# Designing a minibinder for an M23B family peptidase

The target is an M23B family peptidase from Gammaproteobacteria.

Target sequence: MAPRGSRFHRGLDIACYAGSEVYSVSAGIVTKIGYPYDPRHPIKGKLRYVEVQDGDGMRSRYFYVSPLVEVGDVVRRRELIGVTQGLINIYPGITDHFHFEVKSERGQFLNPHDYLDKKGVGY

Starting binder sequence: QISRSEAKLKDDKGNDDEVTFYVDEDGEIVRLILRPKSKGSSTAKRLIKYVKRNKPKAELEVEEI

Structure prediction before any mutation:
């Protein structure tokens, strides 16, 4: 049975305490450290994401993560890449989490559970 | 089994440096081919330094422009 379709279709929210360590699902190269929202936004503009491209060309993004890596860093599977940011003061009633997405080389959103299973990562 | 991917990394002038990298079955990067878009790219220099320090067994090739 498929997980909850709408969140499954674009990404996966992984519950965690703020400041939790986030490890790369895959070996690869850090290709971007970006902003999920407009960086000029007074609150949401402080949120960041880390993007890692693996050896198959898949690009994974770890949203709401303060990076401990830079663009161009070569990372191993399970290498520390960042720590989660707090969301409670941004989204009333939300549980702190980070958001995980994966896209194919051509930019198509992939099933994040399938990717995690392939890489041997449980959440 | 060795997988191969190409990535684009922004240099200090906003140009995309290209890197081809190869990953073995254990998740280790075993070869990189770096193609800077400009001489003296800071991103390229940082990647070269990183690979030499942290992945000394990986083959590194730099294709000059």
């Amino acid at each position: 049975m498929a997980p909850r379709g709408s969140r499954f279709h674009r990404g996966l929210d992984i519950a965690c305490y703020a400041g939790s360590e986030v490890y790369s699902v895959s070996a690869g190269i850090v290709t971007k450290i970006g902003y999920p929202y407009d960086p000029r936004h007074p609150i949401k503009g402080k949120l960041r994401y880390v993007e890692v491209q693996d050896g198959d060309g898949m690009r994974s993004r770890y949203f709401y993560v303060s990076p401990l890596v830079e663009v161009g860093d070569v990372v191993r599977r399970r290498e520390l890449i960042g720590v989660t940011q707090g969301l409670i003061n941004i989204y009333p009633g939300i549980t702190d989490h980070f958001h995980f997405e994966v896209k194919s080389e051509r930019g198509q959103f992939l099933n994040p559970h399938d990717y995690l299973d392939k890489k041997g990562v449980g959440y | 089994q060795i997988s191969r991917s190409e990535a684009k990394l922004k240099d200090d002038k906003g140009n995309d440096d290209e890197v081809t990298f190869y990953v073995d079955e254990d998740g280790e990067i075993v070869r990189l081919i770096l193609r800077p878009k400009s001489k003296g790219s800071s991103t390229a220099k940082r990647l070269i330094k990183y690979v030499k320090r942290n992945k000394p067994k990986a083959e590194l090739e730099v294709e000059e422009i």

Every structure and outcome here comes from computation, and none has been measured in an experiment.

## The binder's fold and its first strand

If p.Gly27Tyr + p.Leu47Trp were adopted, would the pair be worth keeping? Binder Gly27 lies in a loop and Leu47 in the helix. The starting design cannot be placed reliably on the target, so neither has known partners.

Result: No, predicted binding declines. The variant's placement is just as uncertain, so contacts cannot explain the drop.

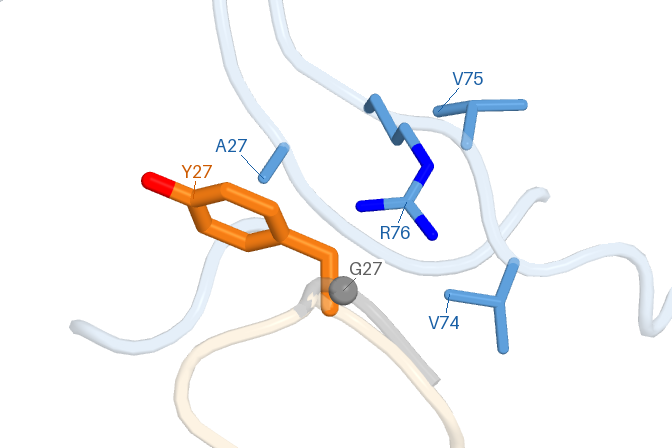
Here p.Gly27Tyr appears near target Ala27, Val74, Val75 and Arg76, with the old binder laid onto the new pose (old side chain gray, new one orange, target blue). Throughout, dashed lines are the polar contacts of just the one model drawn; the discussion ignores those that don't recur across predictions.

Does p.Ala7Val improve binding, or is it a liability? Binder Ala7 sits in the first strand, also without identifiable partners.

Result: It improves predicted binding greatly, and this variant becomes the running best. The binder now has a defined position, with Val7 against target Ile29, Thr31 and Gln53. Valine favors strands and offers more nonpolar surface than alanine, so it may both steady the strand and anchor it.

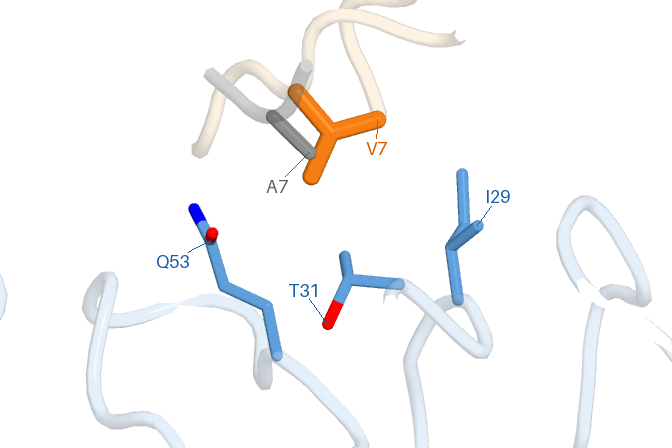
The p.Ala7Val replacement is shown with target Ile29, Thr31 and Gln53.

## The helix against target residues 70 to 79

Does p.Arg46Leu make this a weaker binder? Arg46, in the binder's helix, rests against target Glu70 and forms salt bridges with Glu70 and Asp73.

Result: Yes, a weaker binder is predicted. Leu46 touches only target Gly72, and farther along, binder Tyr50 and Lys55 lose hydrogen bonds to the target. The likely problem is that leucine offers this acidic patch no polar partner.

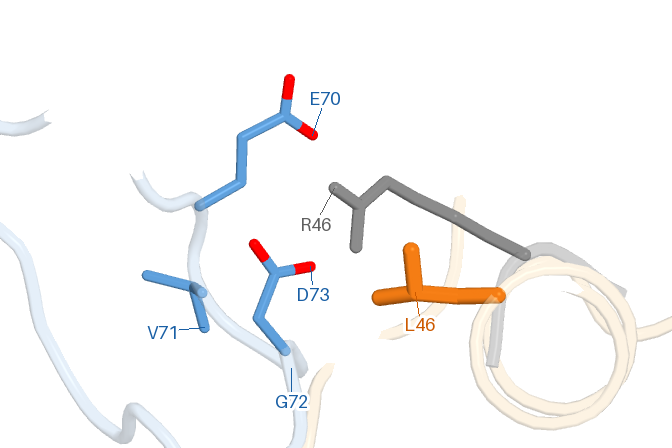
The p.Arg46Leu replacement faces target Glu70, Val71, Gly72 and Asp73.

Would p.Tyr50Thr + p.Val51Thr strengthen, weaken or preserve binding? In the binder's helix, Tyr50 lies against target Asp73 and Val74 and hydrogen-bonds to Glu79 and the Val74 backbone. Its neighbor Val51 grazes target Val74.

Result: They strengthen it, by this estimate, and both join the running best. Thr50 keeps the Asp73 and Val74 contacts, including the backbone bond, but gives up Glu79, while Thr51 still only grazes Val74. Binder Leu9 gains target Thr31 and Val71, and Thr43 also reaches Val71. Meanwhile Val7 leaves target Ile29, and Ser3 and Arg4 lose contacts with target Gly55. A smaller residue at 50 may let the helix settle differently, though this variant cannot separate the two replacements.

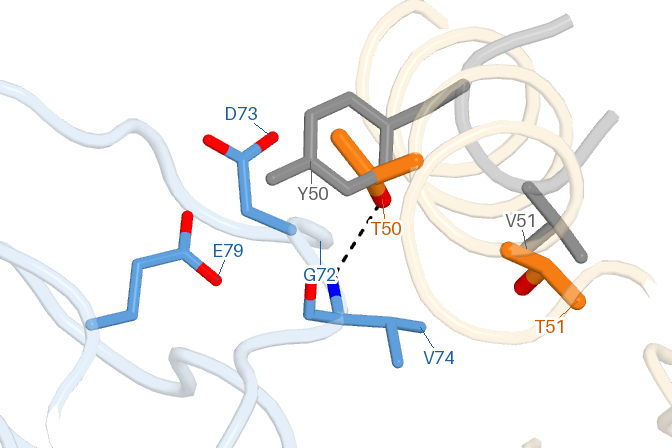
The pair p.Tyr50Thr + p.Val51Thr is drawn with target Gly72, Asp73, Val74 and Glu79.

## The strands and the helix beside them

Is the p.Leu9Tyr + p.Leu32Val variant worse at binding than the running best? Leu9, in the binder's first strand, nestles against target Ile29, Thr31 and Val71. Leu32, in the third strand, brushes target Ile29 and Val74.

Result: Yes, it is predicted to be far worse. Tyr9 lies against target Val71 and Gly72, leaving Ile29 and Thr31, and Val32 makes no lasting contact. New contacts from binder Ser3 and Phe21 do not compensate. The ring may fit poorly where leucine sat, or shortening residue 32 may loosen the binder's core.

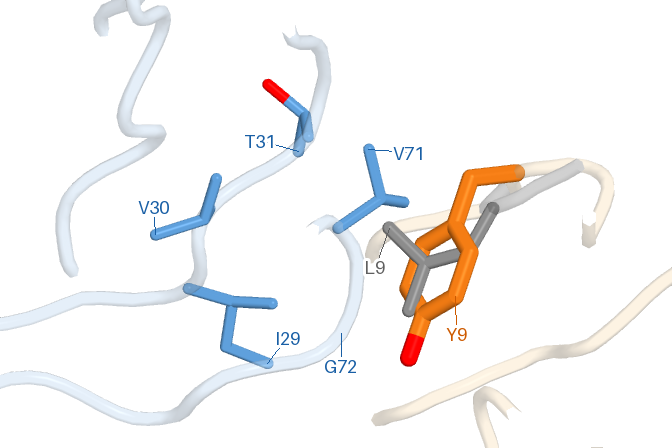
The p.Leu9Tyr replacement is shown among target Ile29, Val30, Thr31, Val71 and Gly72.

Is p.Ser3Thr worth making? Ser3, early in the binder's first strand, hydrogen-bonds to the backbone of target Gly55.

Result: Not for binding; no real change is expected, and Ser3 stays. Thr3 makes the same bond, suggesting that the shared hydroxyl does the work and the extra methyl adds little.

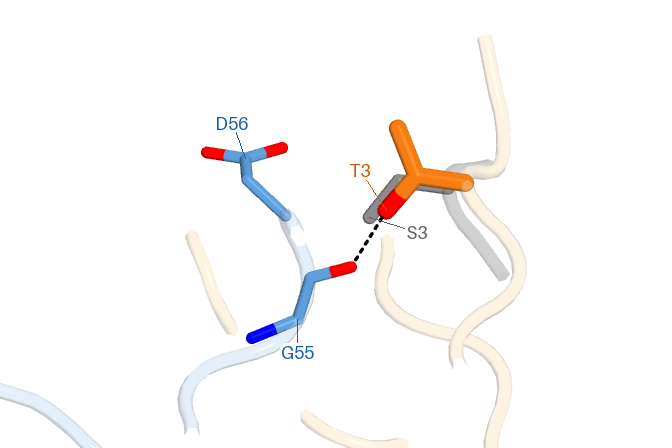
The p.Ser3Thr replacement sits beside target Gly55 and Asp56.

Would p.Thr51Val + p.Ile65Ala be worth keeping? Binder Thr51 skims target Val74, while Ile65, the last residue in the chain, has no regular partner on the target.

Result: No, modelled binding declines. Val51 sits more firmly against target Val74, Ala65 stays out of contact, and binder Asn54 gains a hydrogen bond to target Arg76. However, binder Leu9 loses target Val71, and Arg46 and Leu47 lose their contacts with target Gly72. A gain at one end of the helix may cost more at the other, although trimming Ile65 could also affect the fold.

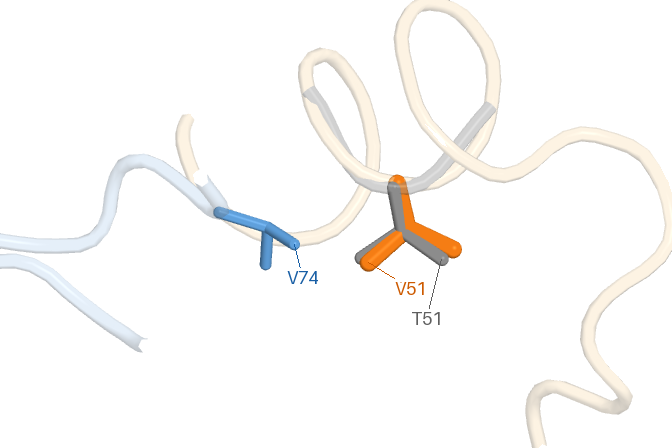
The p.Thr51Val replacement is drawn with target Val74.

## The binder's loop and the edges of the site

Does p.Gly27Asp + p.Leu47Val improve binding, or is it a liability? Gly27, in the binder's loop, only brushes target Ala27. Leu47, in the helix, leans on target Val74 and shares a backbone-to-backbone hydrogen bond with Gly72.

Result: It improves predicted binding, and the running best takes both replacements. Asp27 meets target Ser26, Ala27 and Arg77 and hydrogen-bonds to the Ala27 backbone. Val47 keeps the bond to target Gly72 and now rests there instead of on Val74. Binder Ser3 picks up target Gly55 and Asp56, and Phe21 reaches Gly28, though Asn54 loses its bond to Arg76. A better-anchored loop and a snugger helix are both plausible causes.

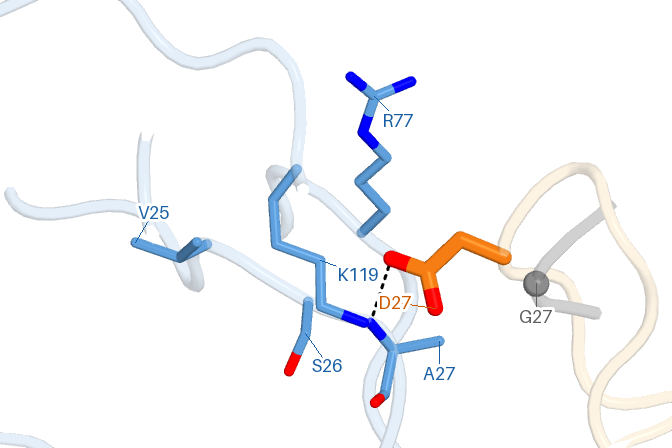
The p.Gly27Asp replacement is shown with target Val25, Ser26, Ala27, Arg77 and Lys119.

Does p.Asn15Arg + p.Ile29Phe make this a weaker binder? Asn15, in the binder's second strand, has no consistent target contact. The binder's loop residue Ile29 lies against target Gly28.

Result: Yes, a much weaker binder is predicted. The variant can no longer be placed with confidence, leaving no contacts to interpret. The ring could crowd the close approach to target Gly28, but Arg15 may contribute too.

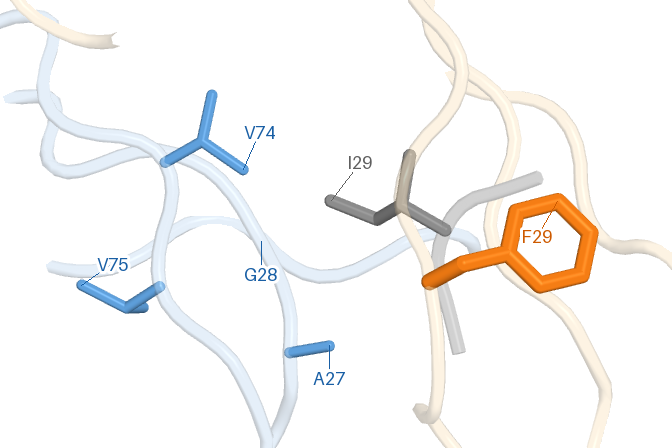
The p.Ile29Phe replacement appears near target Ala27, Gly28, Val74 and Val75.

Would p.Arg4Asp + p.Ile29Lys strengthen, weaken or preserve binding? Arg4, in the binder's first strand, lightly touches target Gly55, and binder Ile29 covers target Gly28.

Result: They weaken it sharply, by this estimate. Again no dependable binding position emerges. Lysine may bring charge to a spot suited to a nonpolar group, and aspartate is a poor strand former, so either could be responsible.

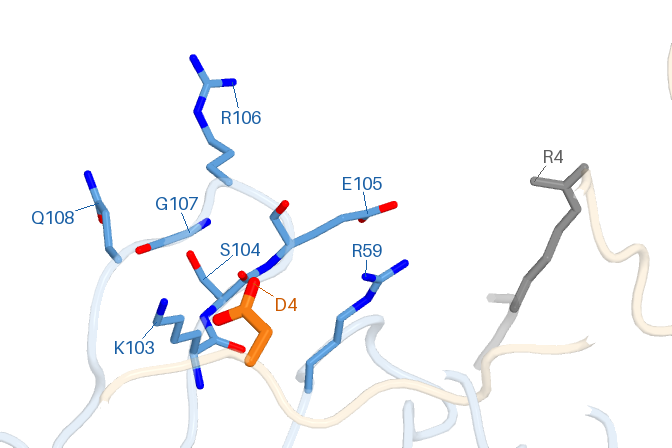
The p.Arg4Asp variant is laid onto the earlier design's pose, with target Arg59 and the stretch from Lys103 to Gln108 drawn.

Is the p.Asp27Leu + p.Asn54Lys variant worse than the running best? Binder Asp27 touches target Ser26, Ala27 and Arg77, bonding to the Ala27 backbone. Asn54, late in the binder's helix, contacts target Arg76 and hydrogen-bonds to Glu79 and the Val74 backbone.

Result: Yes, it is predicted to be worse. Leu27 retains only Arg77. Lys54 keeps the Val74 bond and forms a salt bridge with Glu79 but leaves Arg76, and binder Ser3 loses its bond to target Asp56. The new salt bridge apparently cannot make up for these losses, which include a backbone bond that leucine's side chain cannot supply.

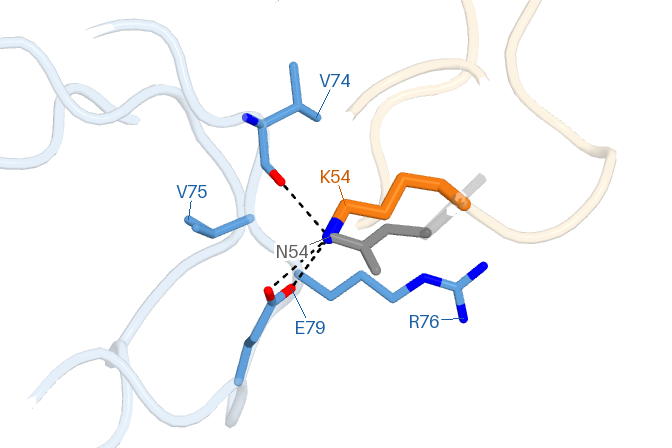
The p.Asn54Lys replacement is shown with target Val74, Val75, Arg76 and Glu79.

## Side chains around the target's glycines

Is p.Glu6Leu + p.Arg46Gln worth making? Binder Glu6 hydrogen-bonds through its backbone to target Gln53. Binder Arg46 contacts target Glu70 and Gly72, with salt bridges to Glu70 and Asp73.

Result: Not for binding; little change is expected, and neither is carried forward. Leu6 keeps the backbone bond, which needs no particular side chain. Gln46 stays against Gly72 and hydrogen-bonds to Asp73, while binder Ile29 gains target Ala27. Compared with the earlier leucine, this suggests a polar partner for Asp73 may be enough at 46, unless Leu6 is masking a loss.

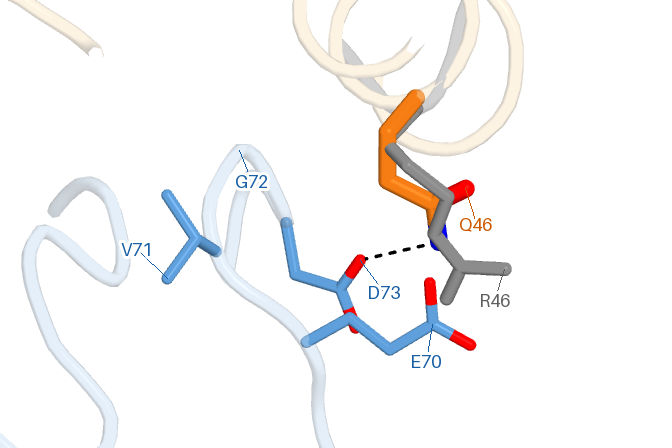
The p.Arg46Gln replacement is drawn beside target Glu70, Val71, Gly72 and Asp73.

If p.Ile29Phe were adopted alone, would it be worth keeping? Binder Ile29 still sits against target Gly28.

Result: No, predicted binding declines. Phe29 has no stable target contact, and the binder shifts. Its Arg4 and Ser5 gain backbone bonds with target Gly55, but Ser3 loses its bond to Asp56 and Val7 leaves Thr31. The ring seems to fit poorly here. The drop is smaller than with p.Asn15Arg included, so Arg15 probably added to that earlier loss.

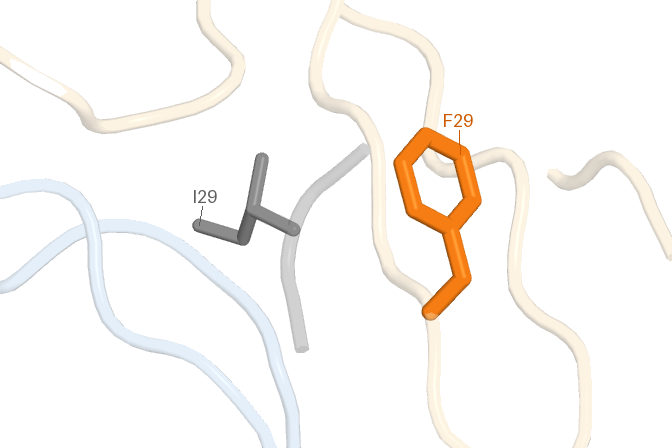
The p.Ile29Phe replacement is shown with the old binder laid onto the new pose and no target residue near enough to draw.

Does p.Phe21Leu + p.Arg53Met improve binding, or is it a liability? Phe21, in the binder's second strand, spans target Gly28, Ile29, Asp54 and Gly55. Arg53, in the binder's helix, forms a salt bridge with target Glu79.

Result: Neither; it is predicted to be neutral, and the running best stands. Leu21 keeps only Asp54, and Met53 drops out of contact. Binder Arg4 and Ser5 gain backbone bonds with target Gly55, Ser5 loses its bond to Gln53, and Val7 trades target Thr31 for Ile29. The strand's adjustment may offset the lost side-chain contacts.

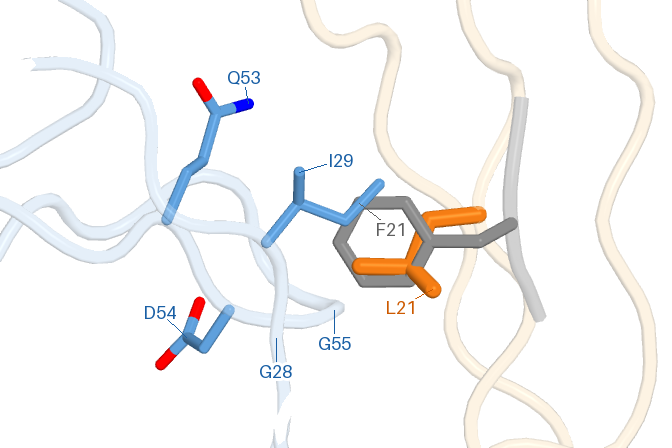
The p.Phe21Leu replacement is shown with target Gly28, Ile29, Gln53, Asp54 and Gly55.

## The middle of the helix and the loop at 27

Does p.Thr50Tyr make this a weaker binder? Binder Thr50 rests on target Asp73 and Val74 and hydrogen-bonds to the Val74 backbone.

Result: Yes, a far weaker binder is predicted. Tyr50 lies against Val74 and Arg76, without the backbone bond or the Asp73 contact. Despite some new contacts elsewhere, binder Val47 loses its bond to target Gly72, Leu9 leaves Thr31 and Asp27 loses packing with Ala27. Tyrosine could bond to Val74 in an earlier design, so the likely issue is that its bulk disturbs the present fit.

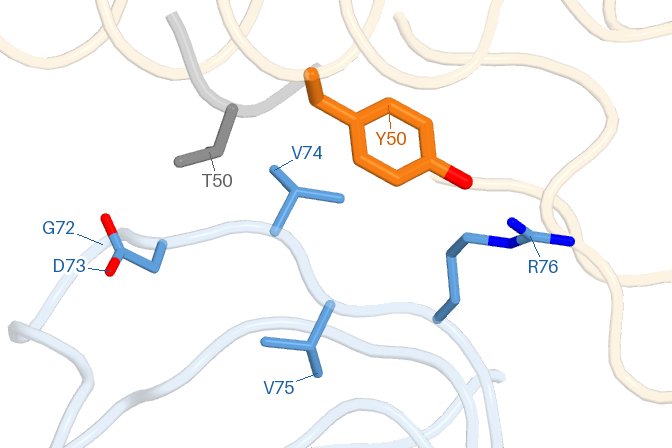
The p.Thr50Tyr replacement faces target Gly72, Asp73, Val74, Val75 and Arg76.

Would p.Lys49Arg strengthen, weaken or preserve binding? Lys49, in the binder's helix, makes no sustained contact with the target.

Result: It preserves binding, by this estimate, and Lys49 stays. Arg49 also remains clear of the target, though binder Arg46 slips off target Gly72. Exchanging positive side chains outside the interface probably matters little.

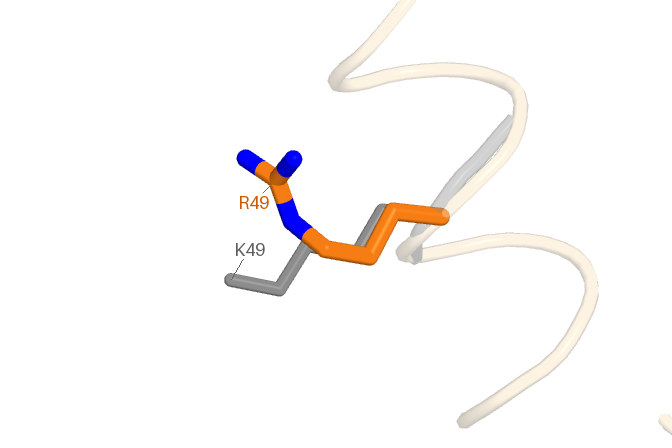
The p.Lys49Arg replacement is shown with no target residue close enough to draw.

Is the p.Asp27Glu variant worse than the running best? Binder Asp27 lies against target Ser26, Ala27 and Arg77 and bonds to the Ala27 backbone.

Result: No, it is predicted to be equivalent, and Asp27 is retained. Glu27 keeps those contacts and reaches target Lys119 for a salt bridge, while binder Lys55 comes close to the similarly charged target Arg76. That repulsion may cancel the gain, or the added salt bridge may simply be worth little.

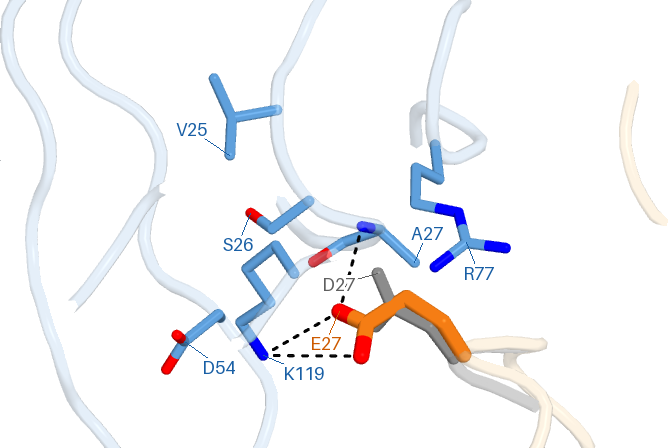
The p.Asp27Glu replacement is drawn with target Val25, Ser26, Ala27, Asp54, Arg77 and Lys119.

## What this target wants from a binder

The best design overall carries p.Ala7Val + p.Gly27Asp + p.Leu47Val + p.Tyr50Thr + p.Val51Thr. It is predicted to bind far better than the start, with a confidently modelled interface.

Final binder sequence: QISRSEVKLKDDKGNDDEVTFYVDEDDEIVRLILRPKSKGSSTAKRVIKTTKRNKPKAELEVEEI

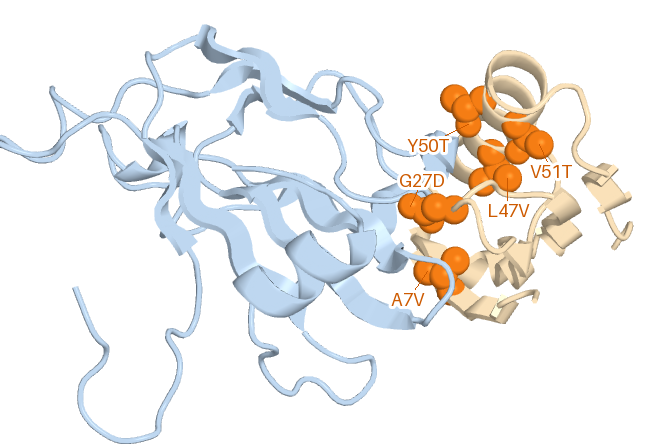
The final complex shows the target in pale blue, the binder in pale orange and side chains that differ from the start as orange spheres.

On the binder's first strand, the predictions favor branched nonpolar side chains, Val7 and Leu9, over target Ile29, Thr31 and Gln53. Valine at 7 gives the clearest single gain. Serine or threonine serves at binder position 3, near target Gly55. In the loop, they favor an acidic residue at 27 that can bond to the target's Ala27 backbone, and isoleucine at 29 against target Gly28.

Along the binder's helix, they favor a polar hydrogen-bond donor at 46 for target Asp73 and a compact threonine at 50 that bonds to the Val74 backbone. Val47, Thr51 and Asn54 complete this face, though they were only tested alongside other replacements.

The predictions argue against leucine at binder position 46, phenylalanine at 29 and tyrosine at 50. Tyrosine at 9, leucine at 27 and lysine at 29 are suspect on paired evidence only. Overall, this site appears to reward a close fit against its backbone more than added bulk or extra salt bridges.